The target was a polyketide synthase from Streptomycetaceae, possibly a single domain of the enzyme.

Target sequence: MSTDSLTTLRGELATMSGDEAIVLIEDKVAELAAAVLHTSVDRIDRTSRLDLLGIDSLMFLELSTALHRHLGCDIPTLELMGAAHLPDIAKRALHRIQRPGSPDPTTTVAVPERSEHA

Starting minibinder sequence: SSKFEKYVAEIFPAVEEVAKKQGSEIEGARAALRLLEEYMKSDDDAYREAAEFLYRIYRNLLRRLEAAAQ

Computed backbone of the complex, before any changes:
Amino acid sequence: MSTDSLTTLRGELATMSGDEAIVLIEDKVAELAAAVLHTSVDRIDRTSRLDLLGIDSLMFLELSTALHRHLGCDIPTLELMGAAHLPDIAKRALHRIQRPGSPDPTTTVAVPERSEHA
Amino acid sequence: SSKFEKYVAEIFPAVEEVAKKQGSEIEGARAALRLLEEYMKSDDDAYREAAEFLYRIYRNLLRRLEAAAQ
């Protein structure tokens, strides 16, 4: 995994509106999902829940690993399984990418604790 | 955030515990499917939807495992 690629991604995101940023991340998530499923990105129905795309439990782990490797975000497998569709995953990923200094994956995501521990 | 997400997080580990006690990955997936068929009888819509989602996840896995075994 290249840190230059992640630096480039974060640089691009910093110049975008929120609407533009989410579209970019959704496209990248779709590409990663297509790679995990061994299919083309054109065949990914982004409005479908992931089970209907043919993903299985092991592939959720592969997707979590791919998101970490290529987007630098750590989304636990159980959270991915509970997401509604690819746009929902993209929102969760973008949130993590745009929060430098977030706790690593061995700690609870800080968002649930923020209201009381700021 | 939703009841669906909560129930997936509850059901998946319970089903995995049953599946991992089996003698093979294929038998594990089959056991998971049988257990999920019972969970799918729930009259709680979100619980049933979570169980149906997981059923398809294990069905996808079983299909892939069976294809790999020839």
């Amino acid at each position: 995994m290249s840190t230059d690629s992640l630096t480039t991604l974060r640089g691009e995101l910093a110049t975008m509106s929120g609407d533009e940023a989410i579209v970019l991340i959704e496209d990248k998530v779709a590409e990663l999902a297509a790679a995990v499923l061994h299919t083309s990105v054109d065949r990914i129905d982004r409005t479908s829940r992931l089970d209907l795309l043919g993903i299985d439990s092991l592939m959720f782990l592969e997707l979590s690993t791919a998101l970490h490797r290529h987007l630098g975000c750590d989304i636990p497998t159980l959270e991915l399984m509970g997401a509604a569709h690819l746009p929902d995953i993209a929102k969760r990923a973008l949130h993590r990418i745009q929060r430098p200094g977030s706790p690593d994956p061995t700690t609870t995501v800080a968002v649930p604790e923020r209201s009381e521990h700021a | 955030s939703s009841k669906f997400e909560k129930y997936v997080a509850e059901i998946f580990p319970a089903v995995e515990e049953v599946a991992k006690k089996q003698g093979s990955e294929i038998e594990g997936a089959r056991a998971a499917l049988r257990l999920l068929e019972e969970y799918m009888k729930s009259d709680d819509d979100a619980y049933r939807e979570a169980a149906e989602f997981l059923y398809r996840i294990y069905r996808n896995l079983l299909r892939r495992l069976e294809a790999a075994a020839q």

All structures and effects on binding described here were predicted by computation, and none was measured.

The first variant carried E5D. In the starting design, which served as the template, binder E5 lay against target G82 and formed a salt bridge with target R92. The variant scored below the template. D5 only grazed those residues, and binder F4 and F53 lost contact with target G82 and R49, respectively. Aspartate is shorter than glutamate and less suited to a helix, which may have unsettled this edge.

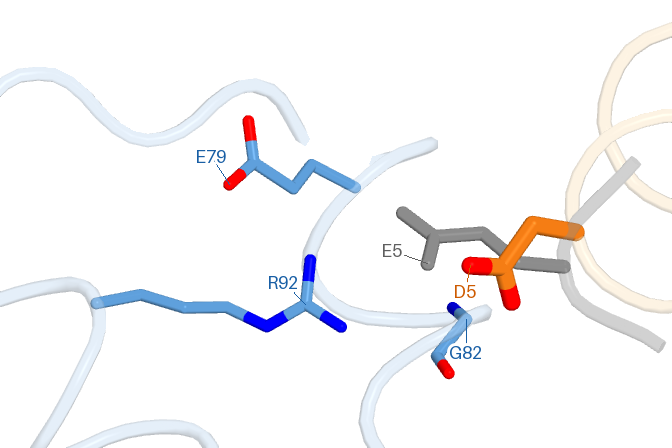
E5D is shown near target E79, G82 and R92, with the old side chain gray, the new one orange and target residues blue. Here and below, any dashes link polar atoms that lie close in one sampled model; the discussion ignores those that don't recur across predictions.

I57N changed a third-helix residue that rested on target D51, I55, D56, S57 and F60. The modelled interaction got weaker. N57 kept D56 and F60 and hydrogen-bonded to the S57 backbone, but lost D51 and I55. The new bond probably did not repay the cost of burying a polar amide.

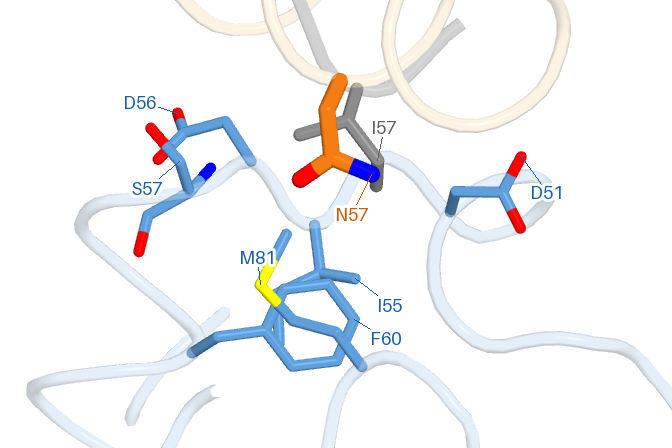
I57N is shown with target D51, I55, D56, S57 and F60.

I57V removed one methyl group from the same isoleucine. This variant scored above the template and replaced it. V57 touched only target D56, S57 and F60, which suggested that a compact nonpolar fit mattered more than a wide reach.

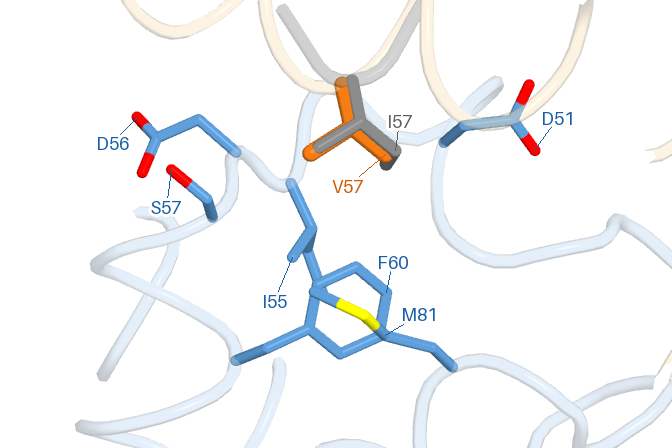
I57V is shown with target D56, S57, F60 and their neighbors.

Binder A9, in the first helix, just brushed target L78. With A9F, the modelled interaction became weaker. The ring lay against target L78 and E79, so added contact was not enough; a bulky hydrophobic group may have been unwelcome beside the E79 carboxylate.

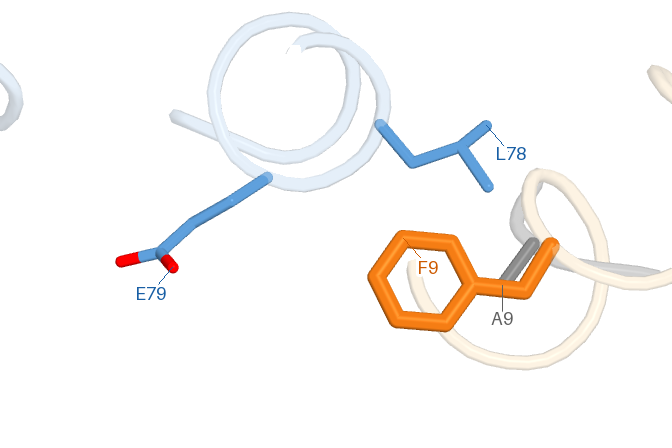
A9F is shown beside target L78 and E79.

F53L+Y58Q+N60Q altered three third-helix positions. Binder F53 had contacted target R49, D51, F60 and M81, while Y58 had skimmed target S57. Binder N60 had lain along target G54, I55 and D56, hydrogen-bonding to the backbone of D51 and I55. The variant scored far below the template, and no reliable complex was predicted. Losing the ring or lengthening the amide could have been responsible, but the effects could not be separated.

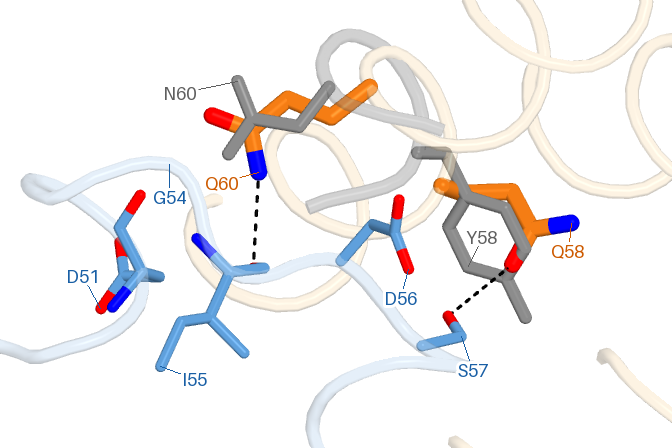
N60Q and Y58Q are shown with target D51, G54, I55, D56 and S57.

V57L enlarged the valine seated on target D56, S57 and F60. The modelled interaction got much weaker. Leucine additionally reached target D51, I55 and M81, and binder P13 met target L78, but binder R56 no longer lay against D51. Leucine branches farther from the backbone than valine or isoleucine, and that shape probably disturbed the seating of the helix.

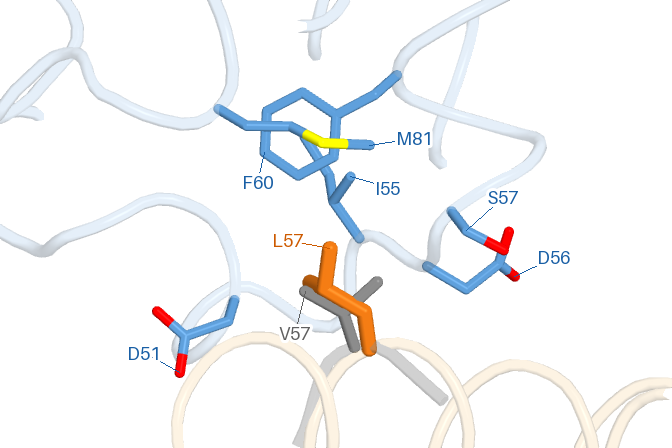
V57L is shown with target D51, I55, D56, S57, F60 and M81.

E5I+F12A+R64N replaced binder E5, next to target G82 and R92; F12, which covered target S57, L78 and M81; and R64, which paired with target D56 and touched M59. The combination fell far below the template and gave no dependable binding geometry. It had removed an aromatic ring and two salt bridges at once, so no single mutation could be blamed.

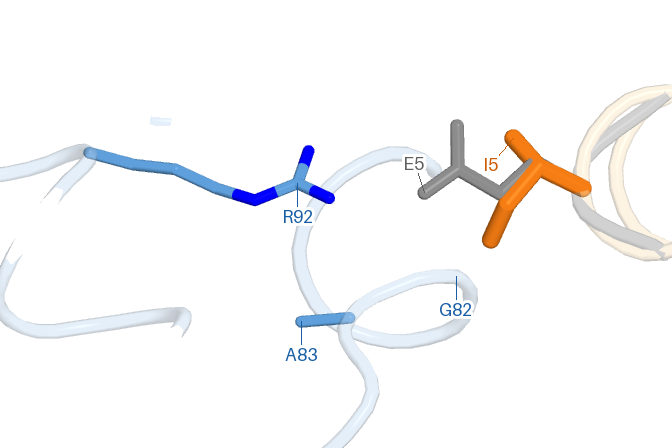
E5I is shown near target G82, A83 and R92, with the variant laid onto the template's pose.

N60M changed only the binder asparagine that bonded to the backbone of target D51 and I55. The modelled interaction was far weaker, and the binder could not be placed with confidence. A methionine side chain cannot reproduce an amide's hydrogen bonds, so N60 probably anchored the binder through both its chemistry and its short reach.

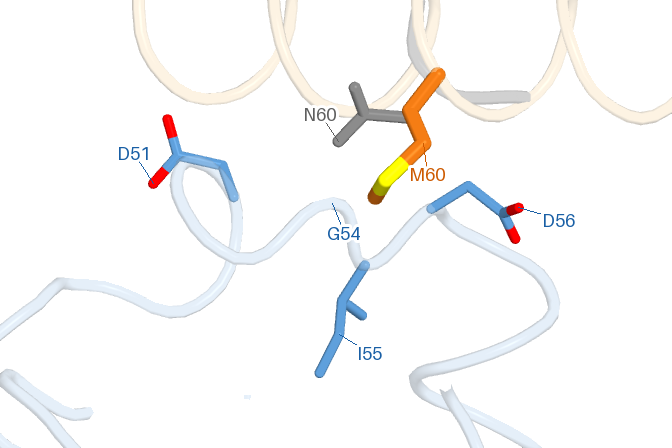
N60M is shown with target D51, G54, I55 and D56, with the variant laid onto the template's pose.

V57G removed the side chain facing target D56, S57 and F60. It scored far below the template, leaving the binding arrangement uncertain. Glycine likely left a cavity and made the helix more flexible.

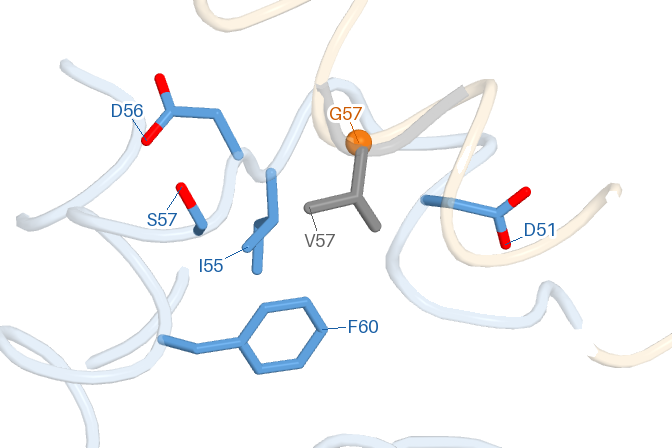
V57G is shown with target D56, S57, F60 and their neighbors, with the variant laid onto the template's pose.

In L54F+V57L+L61T, the original binder residues were L54, at the fringe of target M81; V57, on target D56, S57 and F60; and L61, on target D56 and L58. The modelled interaction weakened sharply. F54 pressed on M81, L57 kept valine's partners, and T61 traded its nonpolar contacts for a hydrogen bond to target S57. Binder V8 gained target G82, while F12 lost S57 and N60 lost its packing against I55. V57L had scored poorly alone and probably contributed here.

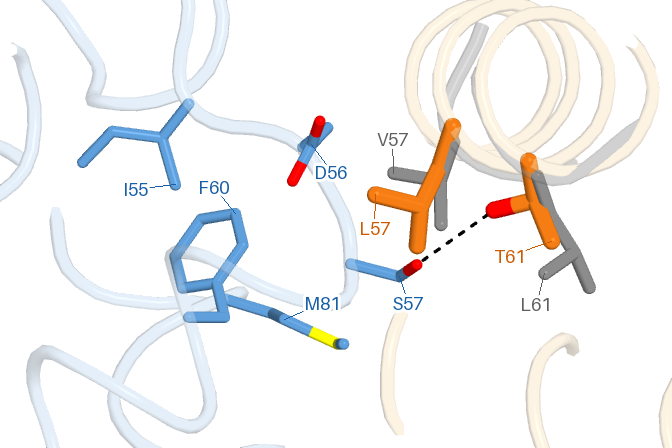
V57L and L61T are shown with target I55, D56, S57, F60 and M81, with the template laid onto the variant's pose.

E5A+K20A+R56N changed three charged binder residues. E5 had contacted target G82 and R92, K20 had no consistent partner, and R56 had formed a salt bridge with target D51. The variant scored above the template and took its place. A5 still touched G82, A20 remained free of the target, and N56 lay against D51 with a hydrogen bond. Binder E49 gained a salt bridge to target R49, and binder F4 and F53 both reached target A84, although F4 left R49. Shorter side chains may have let the helices settle differently, but the gain belonged to the set as a whole.

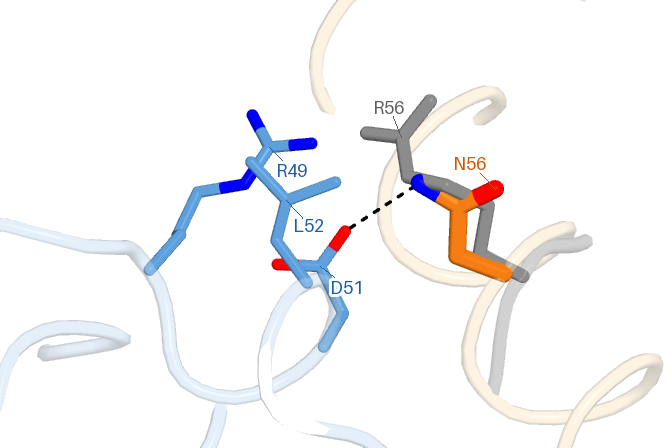
R56N is shown with target R49, D51 and L52.

L54Y changed the binder leucine that made only glancing contact with target M81. The result scored far below the new template. Y54 lay against M81, while binder F12 lost target S57. The same loss had accompanied phenylalanine here, suggesting that a ring at position 54 crowded the neighboring interface.

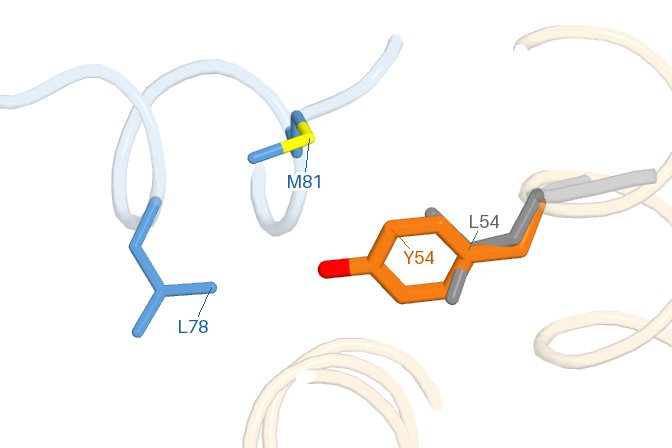
L54Y is shown beside target L78 and M81.

F4L+F12Y+F53Y altered three binder phenylalanines: F4 on target G82 and A84, F12 on target S57, L78 and M81, and F53 on target R49, D51, F60, M81 and A84. The modelled interaction became much weaker, with no trustworthy pose. Buried hydroxyl groups or the smaller residue at position 4 might have been at fault, though none of these mutations was tested alone.

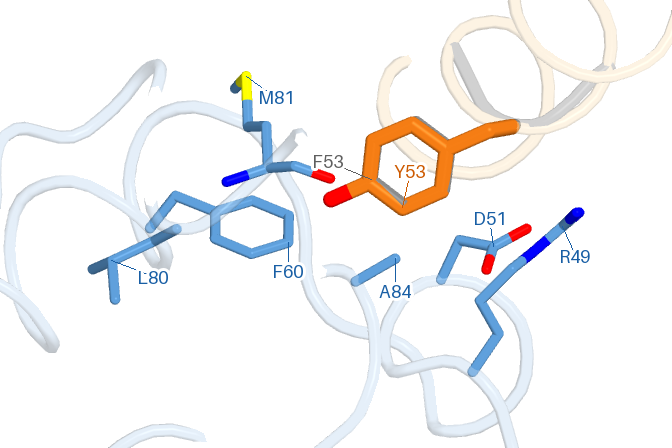
F53Y is shown with target R49, D51, F60, M81 and A84, with the variant laid onto the template's pose.

E49L+V57I+R64M replaced binder E49 and R64, the salt-bridge partners of target R49 and D56, along with V57, which touched target D56 and S57. This variant scored far below the template and yielded no convincing complex. Isoleucine had supported a pose in the starting design, so the two lost charge pairs were plausible, though unproven, causes.

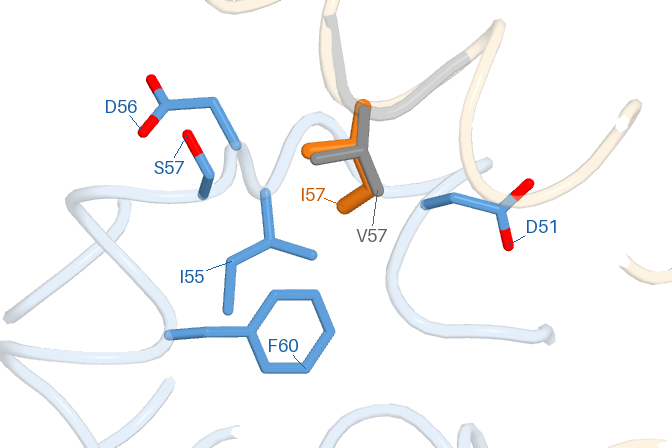
V57I is shown with target D51, I55, D56, S57 and F60, with the variant laid onto the template's pose.

Y58Q was then tested alone, at a binder position that had no lasting contact with the target in this template. The modelled interaction got stronger, and the variant became the template. Q58 also stayed clear of the target, although binder V57 now touched target D51. The contacts did not readily explain the gain, which may have been indirect. It suggested that F53L or N60Q had caused the earlier decline of the triple variant containing Y58Q.

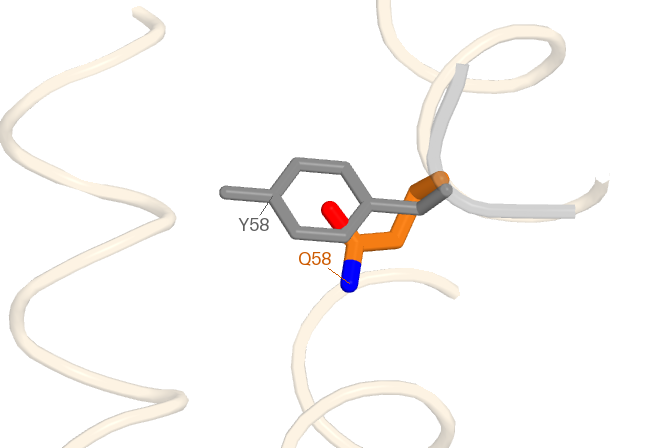
Y58Q is shown with no target residue close enough to be drawn.

A5D changed the binder alanine lying against target G82. It scored below the template. D5 kept that contact and formed a salt bridge with target R92, but also came close to the like-charged target D88. Repulsion, together with aspartate's poor fit in a helix, probably outweighed the new pairing.

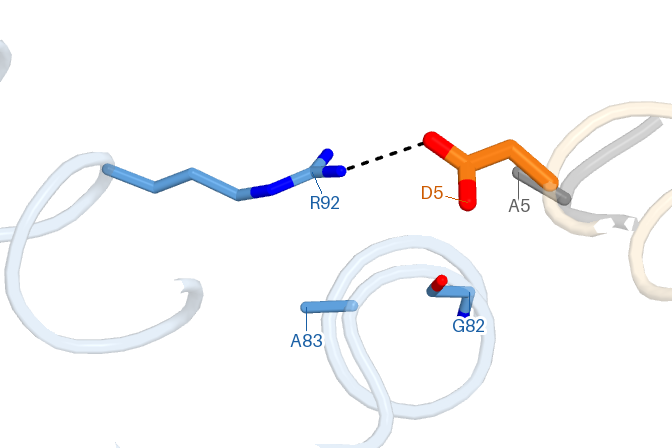
A5D is shown near target G82, A83 and R92.

The best design overall carried E5A+K20A+R56N+I57V+Y58Q. It scored far above the starting design, and its interface was predicted with confidence.

Final minibinder sequence: SSKFAKYVAEIFPAVEEVAAKQGSEIEGARAALRLLEEYMKSDDDAYREAAEFLYNVQRNLLRRLEAAAQ

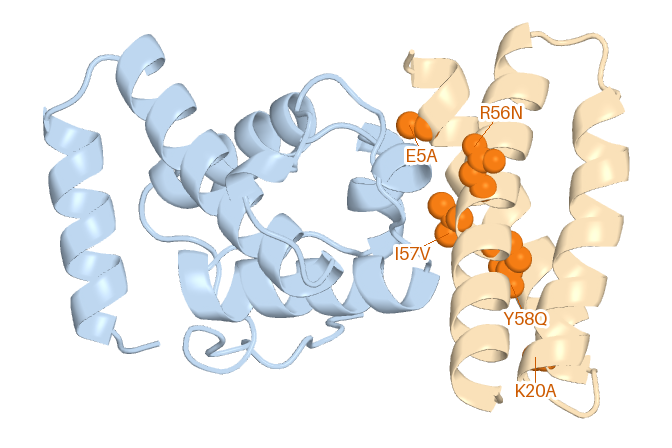
The final complex is shown with the target pale blue, the binder pale orange and the side chains that differ from the start as orange spheres.

Against this target, the predictions favored a nonpolar patch of binder F4, V8, F12 and F53, covering target L78, M81, G82, A84 and F60, although these residues were not tested singly. They also favored close complementarity to the target segment from D51 to L58: a compact, branched valine at binder position 57, asparagine at 60 to bond with the backbone, and leucine retained at 61. Around this core, binder E49 and R64 paired with target R49 and D56. Alanine at 5 and asparagine at 56 were favored as part of a group with K20A, and glutamine at 58 was favored without touching the target.

The predictions disfavored aspartate at binder position 5, phenylalanine at 9, aromatic rings at 54, methionine at 60, and leucine, asparagine or glycine at 57. Extra contacts often accompanied a weaker modelled interaction, so side chains that fitted the available space were a better guide than those that touched the most.